# An antibody Fv against a bacterial UPF0033 protein

A cysteine sits where a loop turns into a helix in our target, a bacterial UPF0033 domain-containing protein. The site around it mixes nonpolar, aromatic and charged side chains.

Target sequence: MGLAGCKIDSVVDITGKICPYTVMEVRDALKGIETGQVLEVITDYKPAATESIPNFCQKKKYPVEVIENSDATFRLLIKKEE

Starting Fv: VH: EVQLVESGGGLVQPGGSLRLSCAASGFTLSDYFISWVRQAPGKGLEWVASIYSSRGNIDYADSVKGRFTISADTSKNTAYLQMNSLRAEDTAVYYCARGDNANGALDLWGQGTLVTVSS VL: DIQMTQSPSSLSASVGDRVTITCRASQDIDDFLAWYQQKPGKAPKLLIYSADDLESGVPSRFSGSGSGTDFTLTISSLQPEDFATYYCQQLYNPPRTFGQGTKVEIK

Predicted starting complex, target first:
Amino acid sequence: MGLAGCKIDSVVDITGKICPYTVMEVRDALKGIETGQVLEVITDYKPAATESIPNFCQKKKYPVEVIENSDATFRLLIKKEE
Amino acid sequence: EVQLVESGGGLVQPGGSLRLSCAASGFTLSDYFISWVRQAPGKGLEWVASIYSSRGNIDYADSVKGRFTISADTSKNTAYLQMNSLRAEDTAVYYCARGDNANGALDLWGQGTLVTVSS
Amino acid sequence: DIQMTQSPSSLSASVGDRVTITCRASQDIDDFLAWYQQKPGKAPKLLIYSADDLESGVPSRFSGSGSGTDFTLTISSLQPEDFATYYCQQLYNPPRTFGQGTKVEIK
């Protein structure tokens, strides 16, 4: 639930990207981290932040927290699991 | 109520040009991917091009790259496919379709417009 | 480019039969796969998105499964109105390719 308190092990900034490239870049970034580590995703594309990336995480059983900033940008915190 | 209507198909000679229109009603075109998908007589579906006009993202199939141009006029809620240097193998029914902006799936299709390229 | 291979190319089945159609991607596409139904002379209709999510208004006898490279569309009890050609489409990476189609004929 509260991934914001975890150490962030990697950051990927996908600002300017739209689907399908959003999930594709998140998947690639997750390949570069270890099980148990946390990826931060930065995006300005609301469909990715609220639908595409969370759905990918749910199907993978990866915990995800979506944080909407006041400027309508998003941070997603994703914990890689087995 | 919610629909896509293609127009502009017809008979054209090889090397000719044609412009297809895809008029959207009941929804805002720029909220979705708009794709052109074609189907040659008796054949399967072939994706041709897509546009996400809110961000200006455009993709083409290799078979049409350099010859076809997809565009949108958001003030008219309409997408276009400009087809230049037409070949016989471009003969098909051309559908426009609306793609969900998160998953890309084509949840609304027009009725199609026939393009015949024949000498 | 990602190739999508459907099998079988065609099949005949009786009303009430369980029908299974498969789609294989040439590389991992996660769940970015859609299934469409097309009847003769008509535009395609979306059945399944994101591999296993049923589109609104589609009968529950249709279901999708799979992830990665191997995907399945199932019709649990075939009905007369299910006579059609079915296509898968990958939505992972442009070009957003379709499978070649599977024609389902009712005996």
């Amino acid at each position: 639930m509260g991934l914001a308190g975890c150490k962030i092990d990697s950051v990927v900034d996908i600002t300017g990207k739209i689907c399908p490239y959003t999930v594709m870049e998140v998947r690639d970034a997750l390949k570069g981290i270890e099980t148990g580590q946390v990826l931060e995703v930065i995006t300005d594309y609301k469909p990715a932040a609220t639908e595409s990336i969370p759905n990918f995480c749910q199907k993978k059983k990866y915990p995800v927290e979506v944080i909407e900033n006041s400027d309508a940008t998003f941070r997603l915190l994703i914990k890689k699991e087995e | 109520e919610v629909q896509l209507v293609e127009s502009g198909g017809g008979l054209v000679q090889p090397g000719g040009s044609l412009r297809l229109s895809c008029a959207a009603s009941g929804f805002t075109l720029s909220d979705y991917f708009i794709s052109w998908v074609r189907q040659a007589p008796g054949k399967g579906l072939e994706w041709v091009a897509s546009i996400y006009s809110s961000r200006g993202n455009i993709d083409y199939a290799d078979s049409v790259k350099g010859r076809f141009t997809i565009s949108a006029d958001t003030s008219k809620n309409t997408a276009y496919l400009q087809m230049n240097s037409l070949r016989a193998e471009d003969t098909a029914v051309y559908y426009c379709a609306r793609g969900d902006n998160a998953n890309g799936a084509l949840d609304l299709w027009g009725q199609g417009t026939l393009v015949t390229v024949s000498s | 480019d990602i190739q999508m291979t459907q099998s079988p190319s065609s099949l005949s089945a009786s009303v009430g039969d369980r029908v299974t159609i498969t789609c294989r991607a040439s590389q991992d596409i996660d769940d970015f796969l859609a299934w469409y139904q097309q009847k003769p002379g008509k535009a395609p209709k979306l059945l399944i998105y994101s591999a296993d999510d049923l589109e609104s208004g589609v009968p529950s006898r249709f279901s999708g499964s799979g992830s990665g490279t191997d995907f399945t569309l199932t019709i649990s009890s075939l009905q007369p109105e299910d006579f059609a050609t079915y296509y898968c489409q990958q939505l992972y990476n442009p070009p957003r390719t379709f499978g070649q189609g599977t024609k389902v004929e009712i005996k």

Every structure and every verdict here comes from a prediction of the interface, not from a measurement. Antibody residues carry the prefix VH or VL and are numbered sequentially along each chain; residues without a prefix are the target's. Each design is made from, and compared with, the parent sequence, meaning the best one so far.

## The charged rim

The first design pairs VH D100N with VL D28S, and computed binding goes down. The VH mutation removes a negative charge near E51, which ought to ease repulsion, but the VL serine cannot replace the aspartate's salt bridge to R27. That loss may outweigh any relief, although the complex is too uncertain to tell.

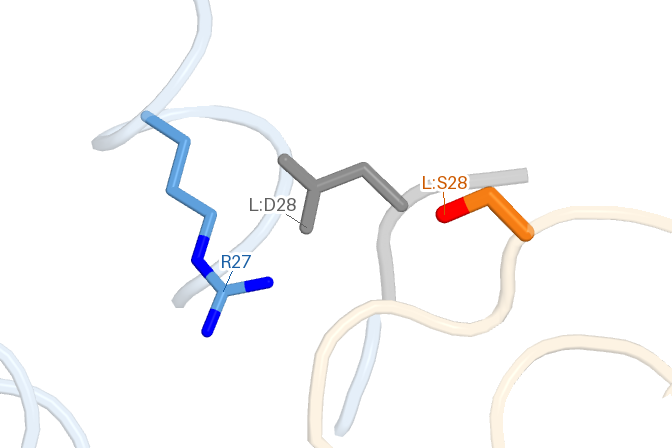
VL D28S beside R27, with the old side chain in gray, the new one in orange and the target in blue. Throughout, dashed lines are the polar contacts of just the one model drawn; a bond that most other predictions lack is treated as absent in the text.

Combining VH R55T, VH A102V and VL R96I also underperforms in silico. In the parent sequence, VH R55 lies against I18 and Y45 and holds D44 by a salt bridge and a backbone hydrogen bond. VH A102 fits against P47 and E51, while VL R96 grazes C19 and P20. No reliable pose emerges, so lost charge pairing and crowding by valine remain guesses.

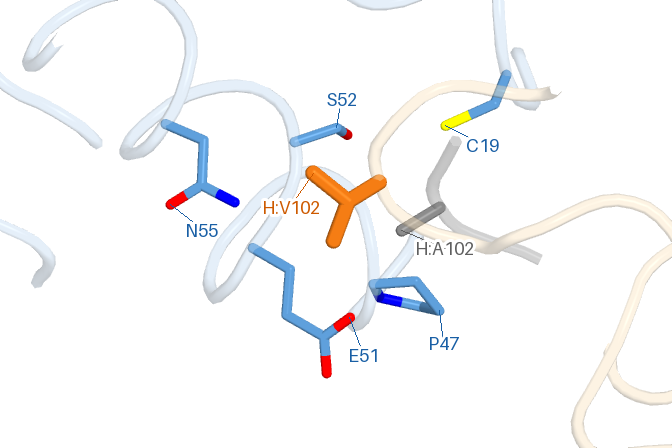
VH A102V among C19, P47, E51, S52 and N55.

VL D52E leaves computed binding about level. The aspartate's salt bridge to K59 disappears and the longer glutamate finds no lasting partner, suggesting that this bridge is dispensable here. The starting Fv remains the parent sequence.

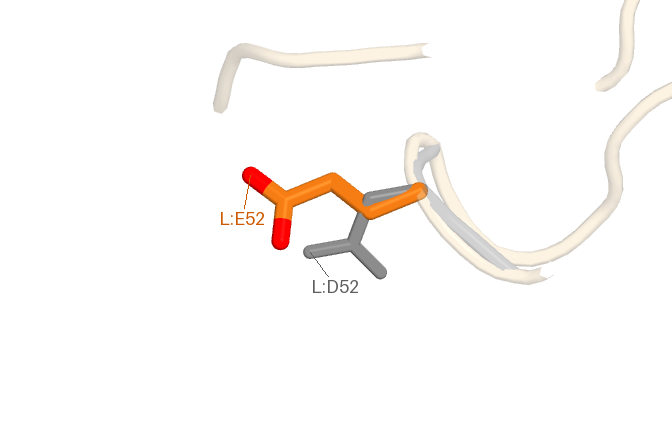
VL D52E, with the old binder overlaid on the new pose and no target residue close enough to draw.

## The cysteine and its neighboring helix

With VH G104I, computed binding goes up, and the mutation is kept. Glycine at this CDR-H3 position has no stable contact, whereas isoleucine rests against C19 and P20. Covering these nonpolar residues plausibly more than repays the loss of a hydrogen bond between the VH A102 backbone and S52.

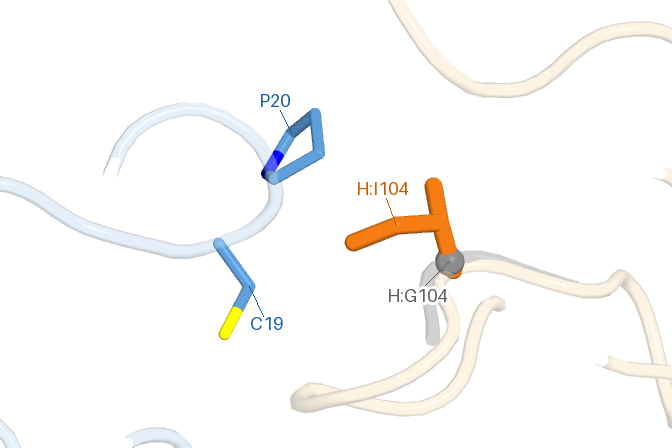
VH G104I next to C19 and P20.

Adding VL D31E and VL N93D gives a design expected to be a stronger binder, and both carry forward. The contacts do not explain why. VL E31 gives up the aspartate's bridge to K59 and only brushes V23, VL D93 loses the asparagine's contact with M24, and VL Y92 stops hydrogen bonding to R27.

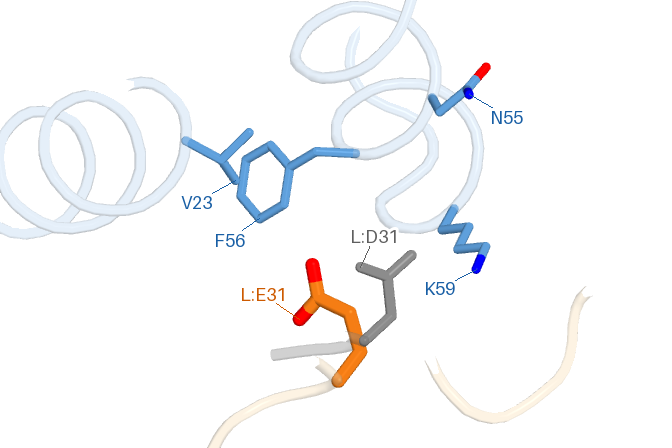
VL D31E with V23, N55, F56 and K59.

## CDR-H2 and the I18–Y45 surface

A design with VH D31N, VH Y52D and VL D30S underperforms badly in silico and has no dependable pose. VH D31 has no regular partner to lose, but VH Y52 covers I18 and Y45 and hydrogen bonds to the latter, while VL D30 now pairs with R27. Placing a small acid against a largely nonpolar surface is probably costly, as may be removing the salt bridge.

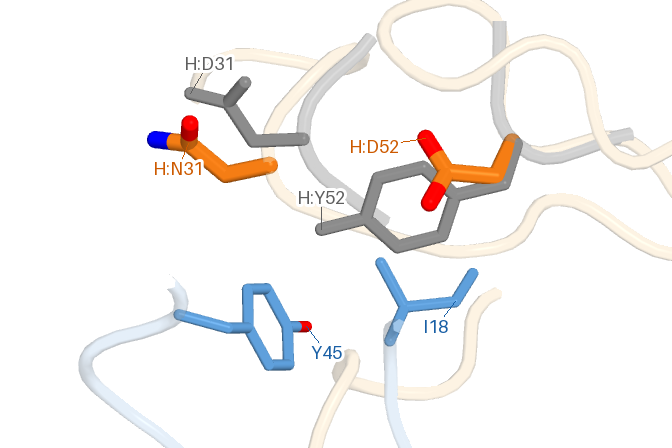
VH Y52D and VH D31N overlaid on the earlier pose, with I18 and Y45.

Computed binding also falls sharply with VH R55E, VH N57I and VL R96I. Beforehand, VH R55 pairs with D44, VH N57 touches I18, and VL R96 hydrogen bonds to Y21. The new complex cannot be placed reliably, but glutamate would be expected to repel D44, and an isoleucine side chain cannot hydrogen bond to Y21. Neither triple mutant is kept.

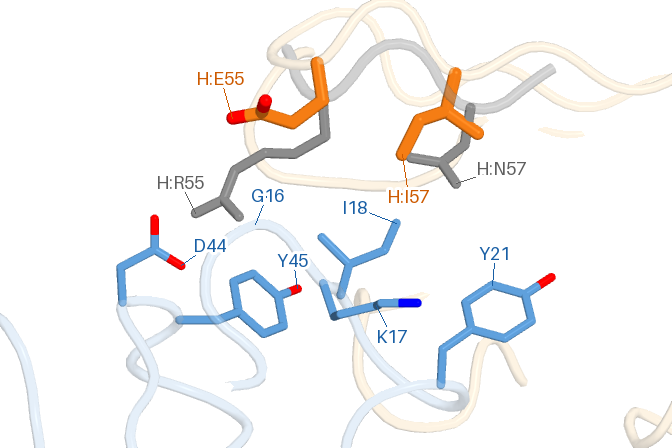
VH R55E and VH N57I overlaid on the earlier pose, near G16, I18, D44 and Y45.

## In and around the contact layer

VH G99A outperforms the parent sequence in silico and is retained. Neither residue makes a persistent target contact, and the bridge from VH R55 to D44 drops out, so contacts offer no explanation. Alanine may restrict the flexibility of CDR-H3.

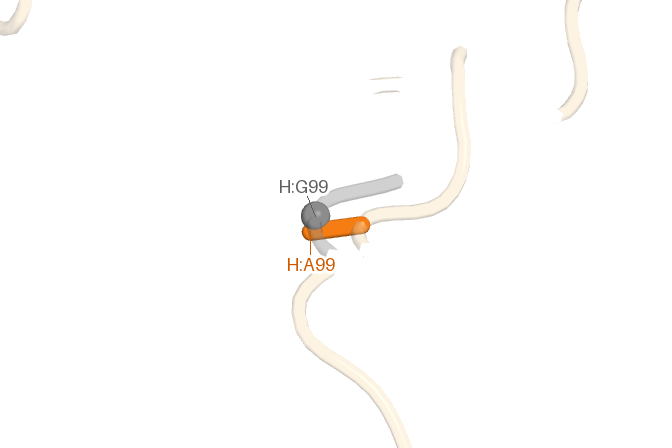
VH G99A, with no target residue near enough to show.

VL E55Q makes little difference to computed binding and is set aside. This CDR-L2 position engages the target as neither acid nor amide.

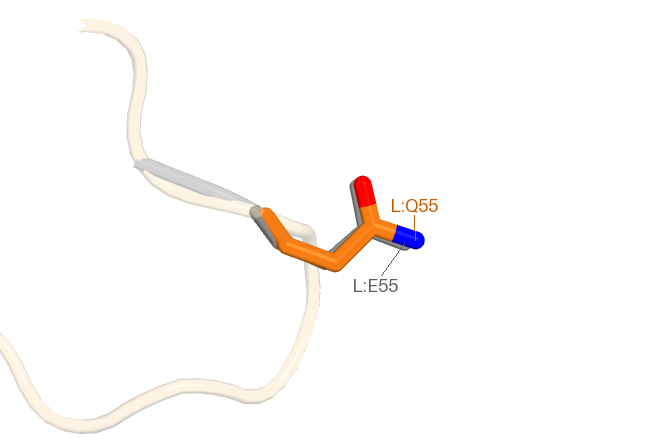
VL E55Q, with no target residue within drawing range.

The VL D30L design is expected to be a weaker binder. Leucine still lies against R27 but cannot form the aspartate's salt bridge. Because this mutation stands alone, it is good evidence that this CDR-L1 position benefits from negative charge.

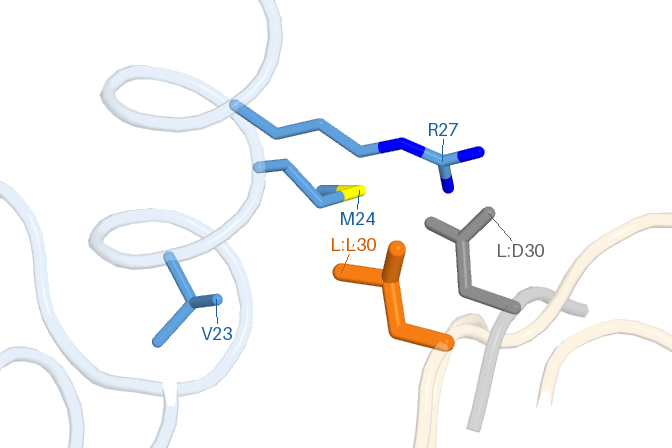
VL D30L beside V23, M24 and R27.

Together, VH F33L, VH N57V and VL E55Q raise computed binding, and all three enter the parent sequence. VH L33 loses the phenylalanine's contact with I18, VH V57 skims I18 much as asparagine does, and VL Q55 remains unengaged. No new contact accounts for the gain. VL E55Q is neutral alone, which points tentatively to the VH pair.

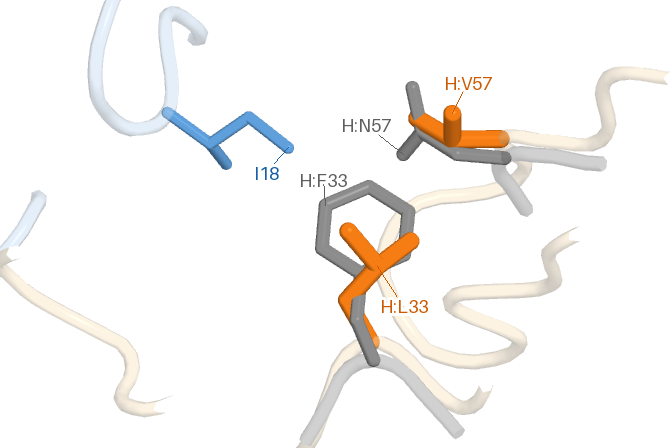
VH F33L and VH N57V around I18.

## The target's tyrosines and basic residues

VH Y52I, VL Q55E and VL D93S send computed binding far down, leaving no trustworthy pose. In the parent sequence, VH Y52 hydrogen bonds to Y45, and VL D93 now does so to Y21; VL Q55 has no partner. Isoleucine lacks tyrosine's ring and hydroxyl, and serine may not reach Y21, so either change could be responsible.

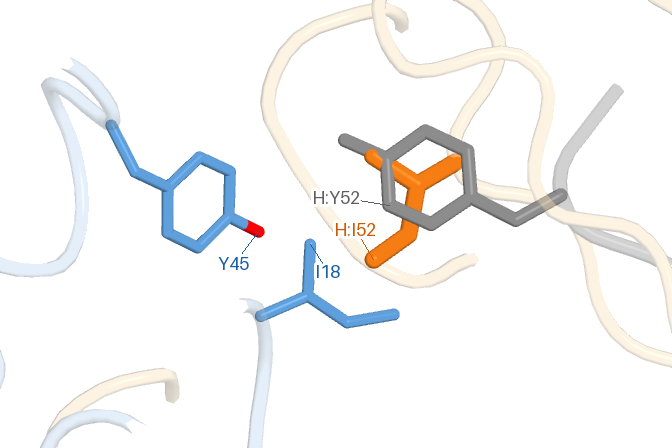
VH Y52I with I18 and Y45.

VL D53Q performs about like the parent sequence in silico and is not adopted. A salt bridge to K59 fades to a glancing contact, while VH N101 gains a hydrogen bond to Y45. Either these offset each other or a single bridge to K59 matters little.

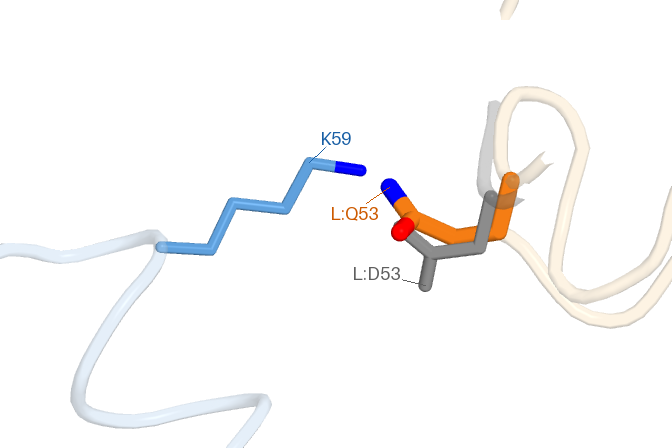
VL D53Q near K59.

The combination of VH V57I, VL E31L and VL P94K underperforms in silico. VH I57 meets I18 more fully, and VL K94, like the proline, only grazes Y21. VL E31, which by now bridges to R27, gives way to a leucine lying against K59. VL Y92 regains its hydrogen bond to R27, but VL D30 loses its packing there and VL D93 its bond to Y21. Weakening the acidic pair at R27 is one plausible cause.

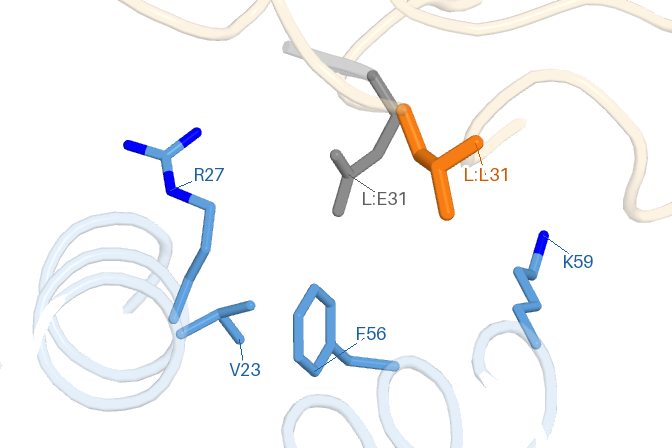
VL E31L among V23, R27, F56 and K59.

## The center of the interface

With VH D100S, VH N101G and VL F32I, the Fv is expected to be a much weaker binder. Serine removes the like charge near E51, but glycine trades the asparagine's packing against P47 for faint contacts. VL F32 spans P20, V23 and M24, whereas isoleucine reaches only P20. The VL Y92 backbone gains a hydrogen bond to Y21, yet VH Y52 loses its own to Y45, and VH R55 leaves I18 and Y45. The widespread loss of packing probably dominates.

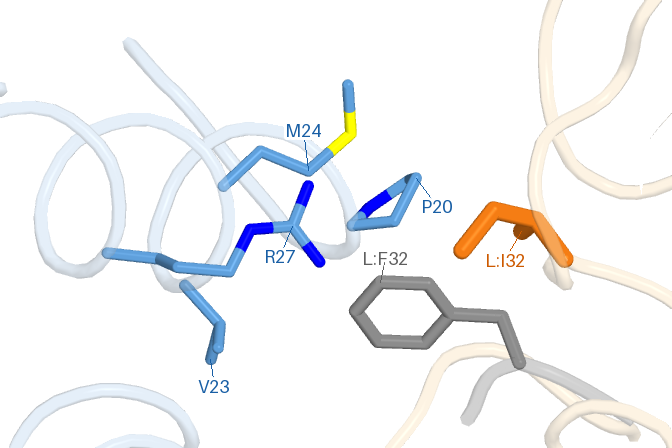
VL F32I facing P20, V23, M24 and R27.

VH V57I with VL R96H lowers computed binding steeply. VH V57 has only a light contact with I18, while VL R96 hydrogen bonds to Y21. The shorter, mostly neutral histidine may not sustain that bond, but the new pose is unreliable and neither mutation is tested alone.

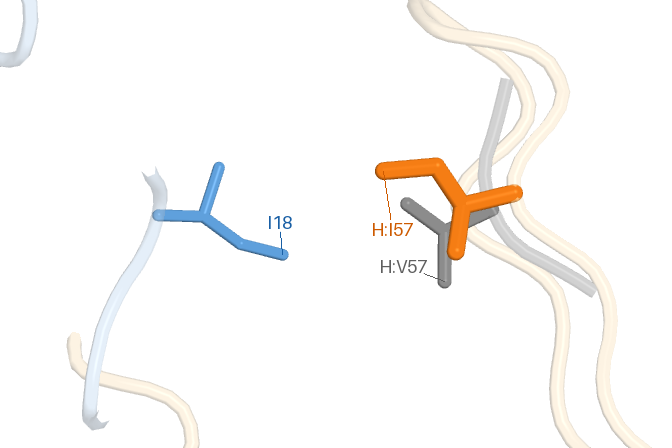
VH V57I overlaid on the earlier pose, beside I18.

A design carrying VH A102S, VH I104Q and VL E31M underperforms by a wide margin in silico. New hydrogen bonds join VH S102 to E51, VH Q104 to the C19 backbone and VH N101 to Y45. However, VL M31 exchanges the R27 bridge for contact with F56 and K59, VL F32 loses M24, and VL R96 loses its bond to Y21. Buried polar groups must shed water, so the added bonds may recover too little to cover these losses.

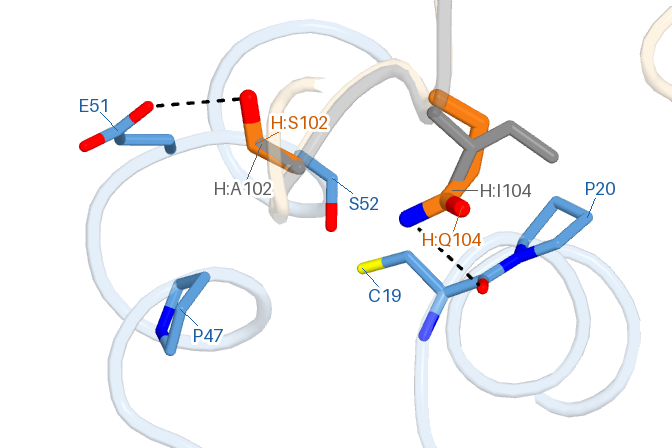
VH A102S and VH I104Q with C19, P20, P47, E51 and S52.

## The whole interface

The best design carries VH F33L, VH N57V, VH G99A and VH G104I, plus VL D31E, VL E55Q and VL N93D. It far outperforms the starting Fv in silico, and its interface is predicted with confidence.

Final Fv: VH: EVQLVESGGGLVQPGGSLRLSCAASGFTLSDYLISWVRQAPGKGLEWVASIYSSRGVIDYADSVKGRFTISADTSKNTAYLQMNSLRAEDTAVYYCARADNANIALDLWGQGTLVTVSS VL: DIQMTQSPSSLSASVGDRVTITCRASQDIDEFLAWYQQKPGKAPKLLIYSADDLQSGVPSRFSGSGSGTDFTLTISSLQPEDFATYYCQQLYDPPRTFGQGTKVEIK

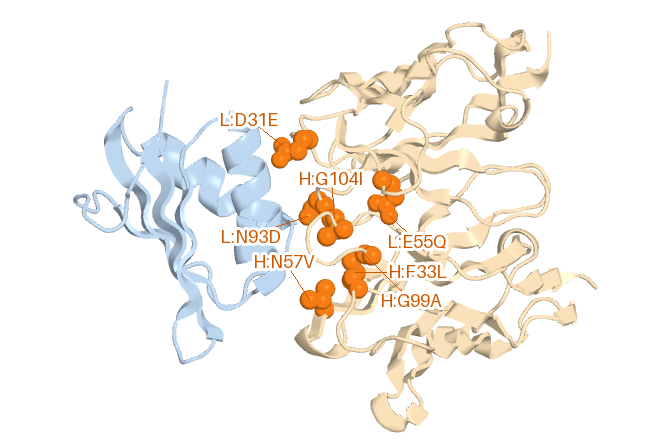
The final complex, with the target in pale blue, the binder in pale orange and side chains that differ from the start as orange spheres.

The predictions favor a nonpolar center, with isoleucine at VH 104 over C19 and P20, supported by alanine at VH 99. They also favor an acid at VL 30 facing R27. Single mutations back each of these choices.

Combined mutations suggest, less firmly, keeping aromatic rings at VL 32 over P20, V23 and M24 and at VH 52 over I18 and Y45. They likewise point to arginine at VH 55 near D44, glutamate at VL 31 near R27, and VL D93 and VL R96 as partners for Y21, with VH N101 and VH A102 fitting against P47, E51 and S52.

Individual bridges to K59 appear negotiable. What the predictions discourage is stripping acids from around R27, putting acids at VH 52 or VH 55, and trading central nonpolar packing for extra hydrogen bonds.